Nanobody replacements against MutT

The target is the DNA mismatch repair protein MutT from Bacillota: MKKIILTTMCLICDNDGKYLVEKRIKKDWPGLTFPGGHVEDGENIVDSCIREVKEETGLDIFSPICVGYYEWNESDVRHLSILFKTNTFKGKIKSSKEGQVFFIDKNEIKNHKLSNDFHKILKKFE

The starting nanobody, numbered sequentially like the target, is: QVQLVESGGGLVQAGDSLRVSCAGSGFTFRKYALGWFRQAPGKEREFVASIYSTGFTLYADSVRGRFTISRDNAESMMYLQMNSLKPEDTAVYYCAARYSRFGLLRSPSDVAYWGQGTQVTVSS

Modelled complex:
């Protein structure tokens, strides 16, 4: 049976229509992406989304809605990312060792380096 | 600055057990896939085992059933318990890491960060 690695990603949109992005500064996958990470054993997918956003950005998010998925295969493993969106959040942004987190005008995203496959993920939210 | 520091290598006899450790710093430890690779004299660096943020593990066929990889995210430590050691396990063992959500850690080309290595020698 093929193993599945399950992750989440979340688009957080503010009242001005800006998107919260993470700019990775590490060697692997540098550039802009959305907050996200692995769903842990025994964890509901929505709870994972909320936890990952809190850990990576400092924000508490509410009512994230599943908007789709992004998948790819690597050897005998299927990667599956569940994509969420919300405009309801509170708290102050806190960047991490993995990179800076900030709101950016969605039209300015194209002017930045994007992490691998992020341009495909962005299309899922259109 | 990302650092991976191995420890626990040494000289043992065939059939013995040994545990090597890797301490990580400069990155969000629990977000990374971690692994062990090894290099014997005159050979290429080869995959031994990896462990993901979710606890999912992979092993090379040559070590399956004898070696156990584990991690302690609270202490930022990864371990490799090596049982039933054979002379062919003699190598420098390297700690390795990559950001977990972007793919597997199964070949040297997957590795973003390497440790300095620790020598394991198994005599007959």
């Amino acid at each position: 049976m093929k193993k599945i690695i399950l992750t989440t990603m979340c688009l957080i949109c503010d009242n001005d229509g800006k998107y919260l992005v993470e700019k990775r500064i590490k060697k692997d996958w540098p550039g802009l992406t959305f907050p996200g990470g692995h769903v842990e054993d025994g964890e509901n997918i929505v709870d994972s989304c909320i936890r990952e956003v809190k850990e990576e950005t400092g924000l508490d998010i509410f009512s994230p809605i599943c908007v789709g998925y992004y998948e790819w295969n690597e050897s005998d493993v299927r990667h599956l990312s569940i994509l969420f969106k919300t405009n309801t959040f509170k708290g102050k942004i806190k960047s991490s060792k993995e990179g800076q987190v900030f709101f950016i005008d969605k039209n300015e995203i194209k002017n930045h380096k994007l992490s691998n496959d992020f341009h495909k993920i962005l299309k899922k939210f259109e | 600055q990302v650092q991976l520091v191995e420890s626990g290598g040494g000289l043992v006899q065939a059939g013995d057990s040994l545990r090597v450790s890797c301490a990580g710093s400069g990155f969000t430890f629990r977000k990374y896939a971690l692994g062990w690779f090894r290099q014997a004299p005159g050979k290429e660096r080869e995959f031994v085992a990896s462990i993901y943020s979710t606890g999912f593990t992979l092993y090379a066929d040559s070590v399956r059933g004898r070696f156990t990889i584990s991690r302690d995210n609270a202490e930022s430590m990864m371990y490799l318990q090596m049982n039933s050691l054979k002379p062919e396990d003699t190598a420098v063992y390297y700690c390795a890491a990559r950001y977990s959500r972007f793919g597997l850690l199964r070949s040297p080309s997957d590795v973003a960060y390497w440790g300095q290595g620790t020598q394991v020698t198994v005599s007959s």

Every structure and outcome here comes from computational prediction, and none is measured.

Q: In the nanobody, S53 grazes target H38, G103 grazes target E74 and H79, and L104 rests against target E74, V77 and H79. What does S53T/G103V/L104A do?

A: The mutant ranks worse, so the starting design remains the incumbent. T53 hydrogen-bonds to target H38, V103 adds little, and A104 keeps only a backbone hydrogen bond to target E74. Losing the leucine's packing may contribute.

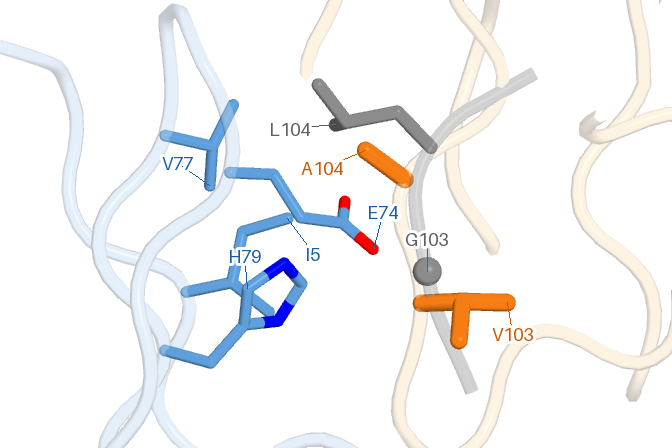
L104A and G103V near target E74, V77 and H79, with old side chains gray, new ones orange and target residues blue. Only one of the repeated predictions is pictured each time, with dashes for its possible hydrogen bonds; a bond that most other predictions lack is treated as absent in the text.

Q: Next to L104 in CDR3, R106 hydrogen-bonds to target S75 and forms a salt bridge with target D76. How does L104F/R106E fare?

A: It ranks far lower, and no reliable binding arrangement emerges. A glutamate facing target D76 would turn attraction into repulsion, though the bulkier phenylalanine could share the blame.

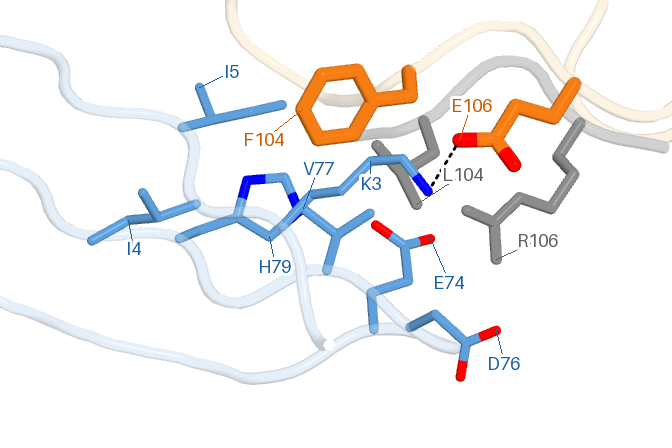
L104F and R106E with target E74, D76, V77 and H79.

Q: A112 in CDR3 touches target D28, and its backbone hydrogen-bonds to target K27. What follows from A112G?

A: This mutant ranks better and becomes the incumbent. G112 keeps the backbone bond, while nanobody Y99 and R101 gain contact with target W29 and some other contacts lapse. Glycine may let the loop settle differently.

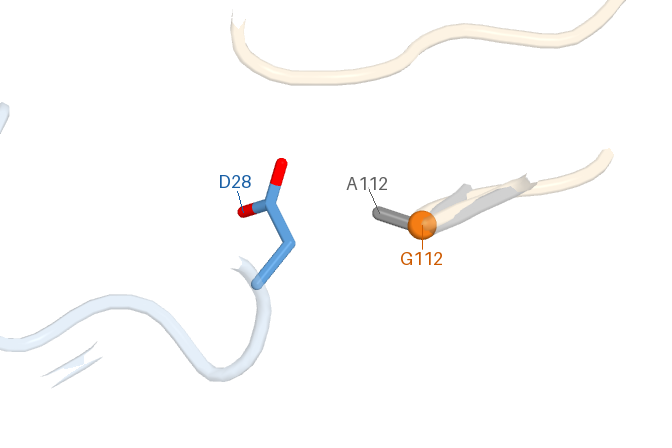
A112G beside target D28.

Q: S53 in CDR2 skims target H38, while L104 lies against target E74, V77 and H79. What happens with S53H/L104H?

A: The pair is computed to be strongly unfavorable. H53 leans on target H38, but H104 loses the backbone bond and most of the packing. A polar ring probably substitutes poorly for leucine here.

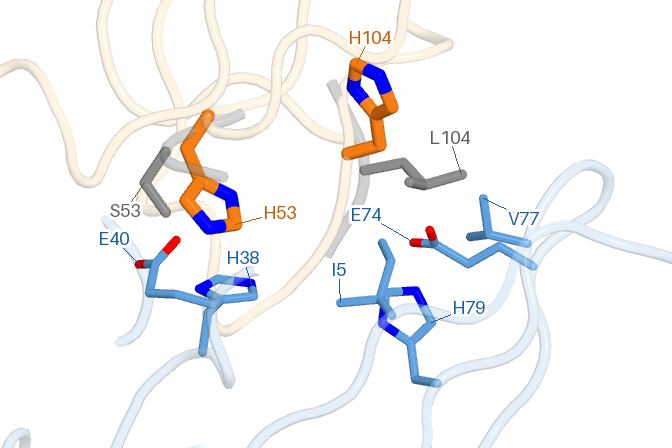
L104H and S53H with target H38, E74, V77 and H79.

Q: In CDR3, S100 lightly touches target H38, and G103 does likewise with target E74 and H79. Where does S100G/G103S rank?

A: Far below the incumbent. Both new residues make only glancing contacts, and nanobody G26 and T28 lose backbone bonds to target K26 and E98. An altered CDR3 shape may shift the whole nanobody.

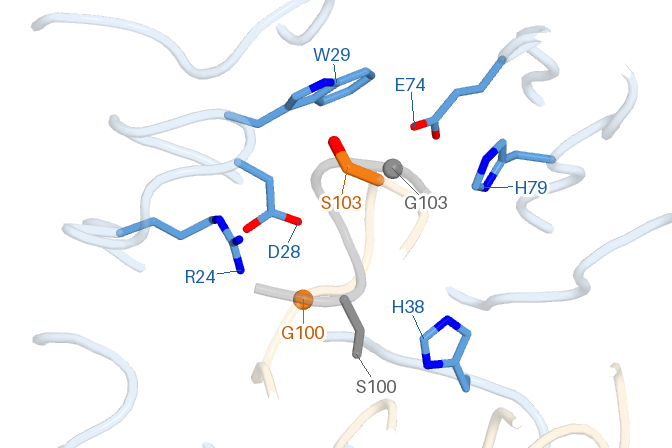
G103S and S100G among target D28, W29, H38 and E74.

Q: Nanobody R98 pairs with target E74, and G112 bonds to target K27. R101 forms salt bridges with target E22 and E56 and hydrogen bonds with target T33 and the backbone of F34 and G36. What does R98Y/R101W/G112Q do?

A: It is predicted to bind far worse, with no dependable model of the complex. Removing these arginines from an acidic surface is a likely cause, but the replacements cannot be separated.

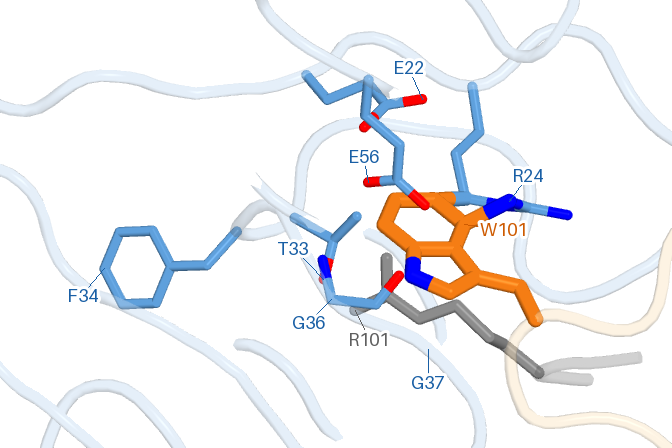
R101W with target E22, T33, F34, G36 and E56.

Q: F56 in CDR2 rests on target K3 and I5, nanobody P108 has no lasting contact, and R101 holds its polar network. How about F56Y/R101M/P108A?

A: The mutant ranks much lower and cannot be placed with confidence. Methionine lacks arginine's charge and hydrogen-bond donors. R101 is the position shared with the previous mutant, which suggests its importance without proving it.

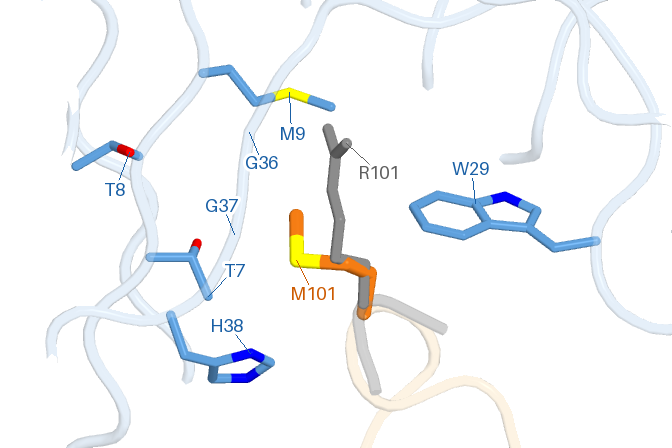
R101M near target W29, G36, G37 and H38.

Q: T54 in CDR2 brushes target H38, V39 and D41, and F102 in CDR3 contacts target D28 and W29. What comes of T54I/F102A?

A: It ranks higher, and both replacements join the incumbent. I54 sits against target H38, and A102 still reaches target W29. The added nonpolar contact or the reduced CDR3 bulk could be responsible.

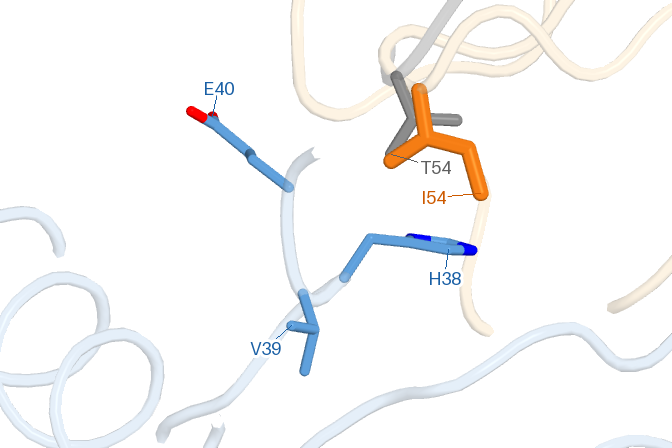
T54I beside target H38, V39 and E40.

Q: Nanobody G103 makes faint contact with target W72, E74 and H79. What is the effect of G103M?

A: This replacement alone is computed to be highly unfavorable. M103 gains contact with target E74, so the contacts do not explain the drop. The loop may need glycine's backbone freedom or small size, consistent with the valine and serine mutants.

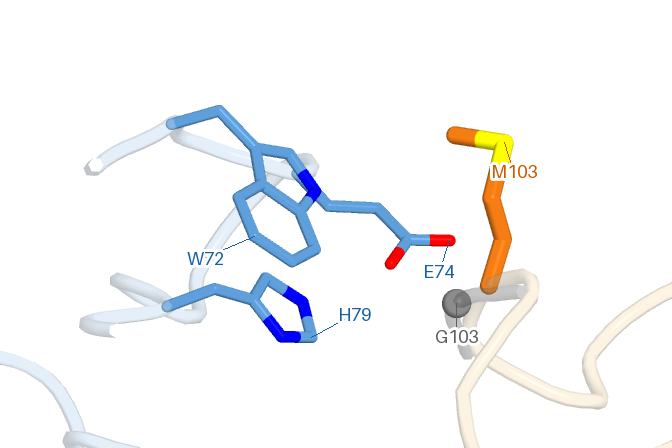
G103M with target W72, E74 and H79.

Q: Nanobody Y99 lies against target R24 and W29, with a backbone bond to target D28, and S100 hydrogen-bonds to target H38. How does Y99Q/S100T compare?

A: It ranks far worse. Q99 adds hydrogen bonds to target R24 and D28, while T100 touches target H38 without bonding. The new polar contacts apparently cannot make up for the aromatic ring, the serine's bond, or both.

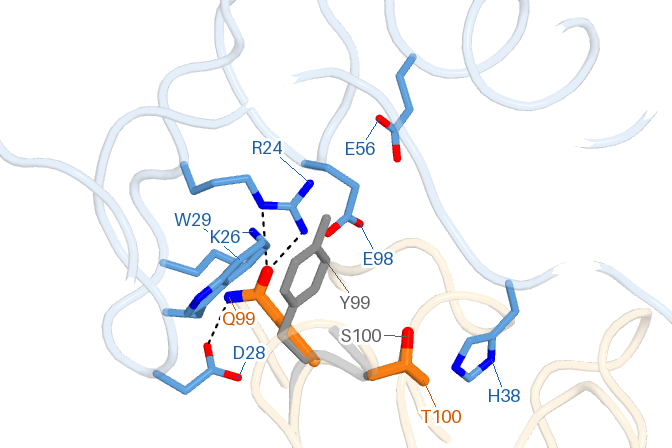
Y99Q and S100T among target R24, D28, W29 and H38.

Q: R30 in CDR1 forms salt bridges with target E40, E52 and E55, close to target R51. L104 contacts target E74 and V77. What does R30S/L104F give?

A: Binding is predicted to be worse. S30 loses touch with the target, and F104 retains only the backbone bond. Lost charge pairing and lost packing are both plausible causes.

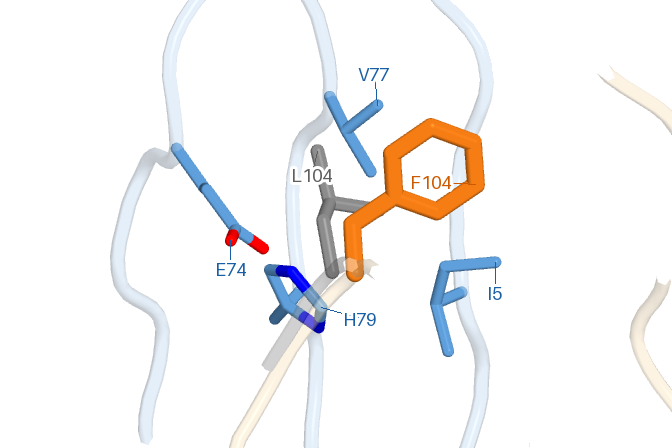
L104F near target I5, E74, V77 and H79.

Q: Nanobody F56 touches target K3 and I5, and Y113 lies along target K27 and D28, hydrogen-bonding to the latter. What about F56G/Y113H?

A: The ranking is about level, and the incumbent stays. H113 reproduces the tyrosine's contacts, while G56 has no stable partner. The phenylalanine seems dispensable, unless the two effects cancel.

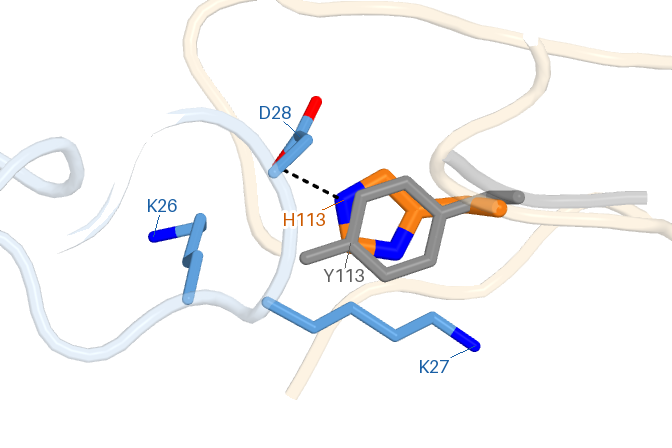
Y113H with target K26, K27 and D28.

Q: T28 in CDR1 touches target E98 and hydrogen-bonds to it through backbone and side chain. How does T28N rank?

A: About the same, so it is not kept. N28 preserves the backbone bond and the packing, suggesting that the side-chain bond matters little.

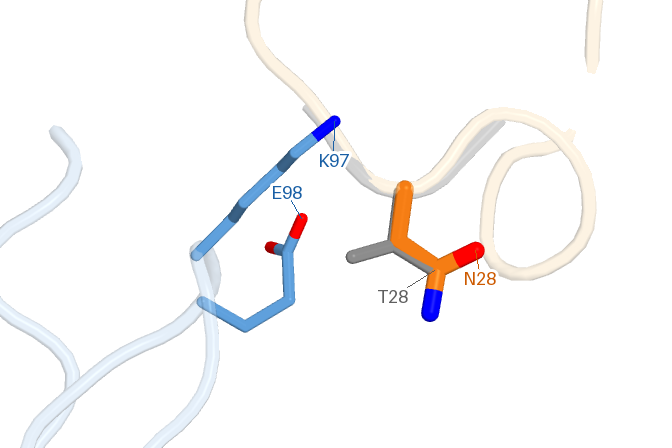
T28N beside target K97 and E98.

Q: Nanobody A33 and G55 make no persistent contacts, and F56 rests on target K3 and I5. What results from A33L/G55T/F56R?

A: The mutant ranks better and takes over as the incumbent. T55 hydrogen-bonds to target D41, R56 to target H38 and the V39 backbone, and nanobody Y52 now engages target H38 and E40. L33 stays off the target, and I54 loses its packing with target H38. Polar CDR2 side chains probably suit this polar patch, though no single replacement can be credited.

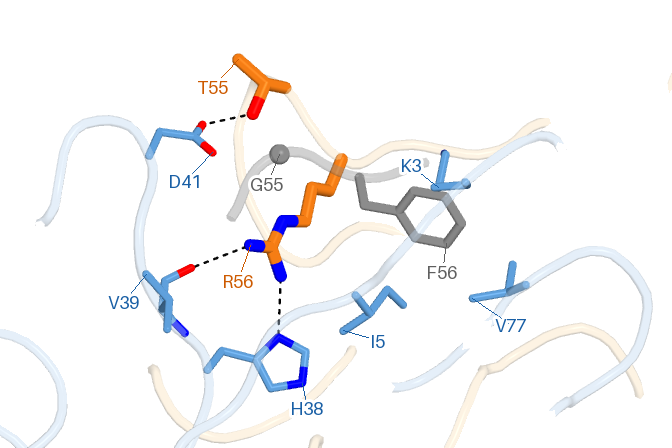
F56R and G55T with target I5, H38, V39 and D41.

Q: Nanobody G112 bonds to target K27 through its backbone. What does the reversal G112A do?

A: The ranking hardly moves, and glycine stays. A112 keeps the bond and regains contact with target D28. Glycine's earlier advantage may have depended on the surrounding sequence.

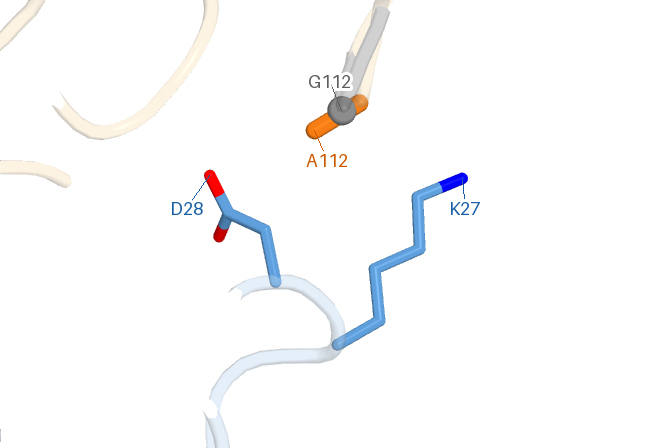
G112A beside target K27 and D28.

Q: Nanobody R30 now pairs with target E55 and remains near target R51. How does R30K fare?

A: It is computed to be roughly neutral and is not adopted. K30 keeps both the salt bridge and the like-charged neighbor, so either basic residue appears to serve.

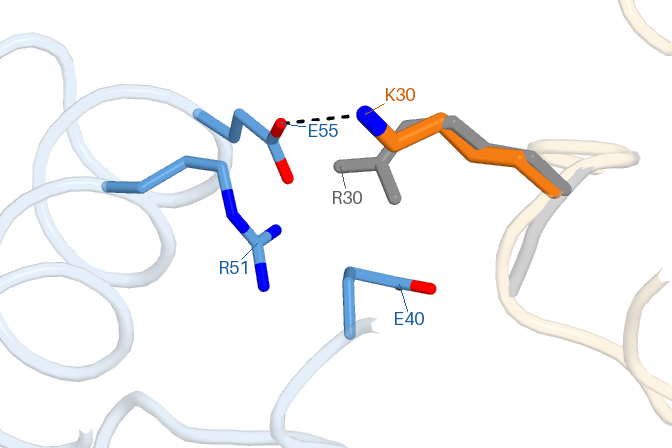
R30K with target E40, R51 and E55.

Q: In CDR3, L104 contacts target E74 and V77, R106 bonds to target S75 and D76, and Y113 lies along target K27 and D28. What happens with L104I/R106I/Y113L?

A: It ranks far lower. I104 touches target I5, V77 and H79 but loses the backbone bond to E74. I106 only skims the surface, and L113 has no steady partner. The loss of polar anchors probably outweighs the new packing.

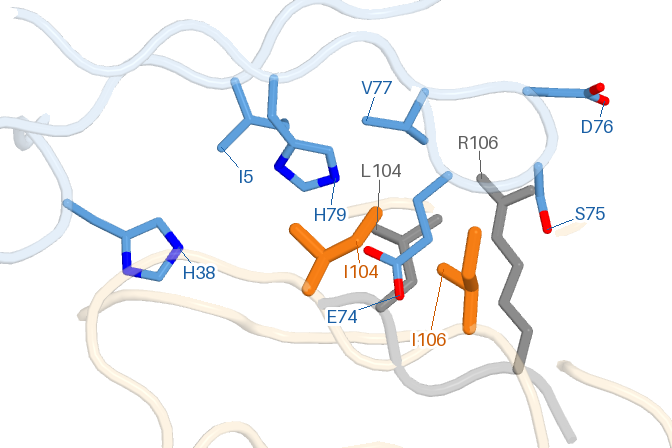
L104I and R106I near target E74, S75, D76 and V77.

The best design carries A33L/T54I/G55T/F56R/F102A/A112G and ranks far better than the start, with a confidently predicted interface: QVQLVESGGGLVQAGDSLRVSCAGSGFTFRKYLLGWFRQAPGKEREFVASIYSITRTLYADSVRGRFTISRDNAESMMYLQMNSLKPEDTAVYYCAARYSRAGLLRSPSDVGYWGQGTQVTVSS

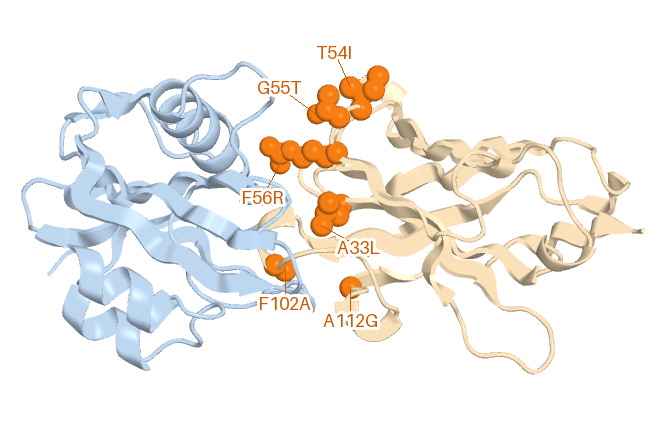
The final complex, with the target pale blue, the nanobody pale orange and the changed side chains as orange spheres.

The predictions favor a nanobody that meets this acidic target with positive charge: arginine or lysine at 30 facing target E55, R98 facing target E74, and R106 facing target D76. Nanobody K31 also pairs with target E52, E55 and E56, though it is never varied. In CDR3, the favored pattern is R101 bonding to target T33 and the nearby backbone, aromatic Y99 against target R24 and W29, glycine at 103, and leucine at 104 against target E74 and V77. In CDR2, it is hydrogen-bonding side chains at 55 and 56, directed at target H38, V39 and D41.

There appears to be latitude for threonine or asparagine at nanobody position 28, alanine at 102, glycine or alanine at 112, and tyrosine or histidine at 113. The predictions argue against adding a side chain at 103, replacing L104, or removing the charge at 101 or 106. Of these warnings, only the one for 103 rests on a replacement tested alone.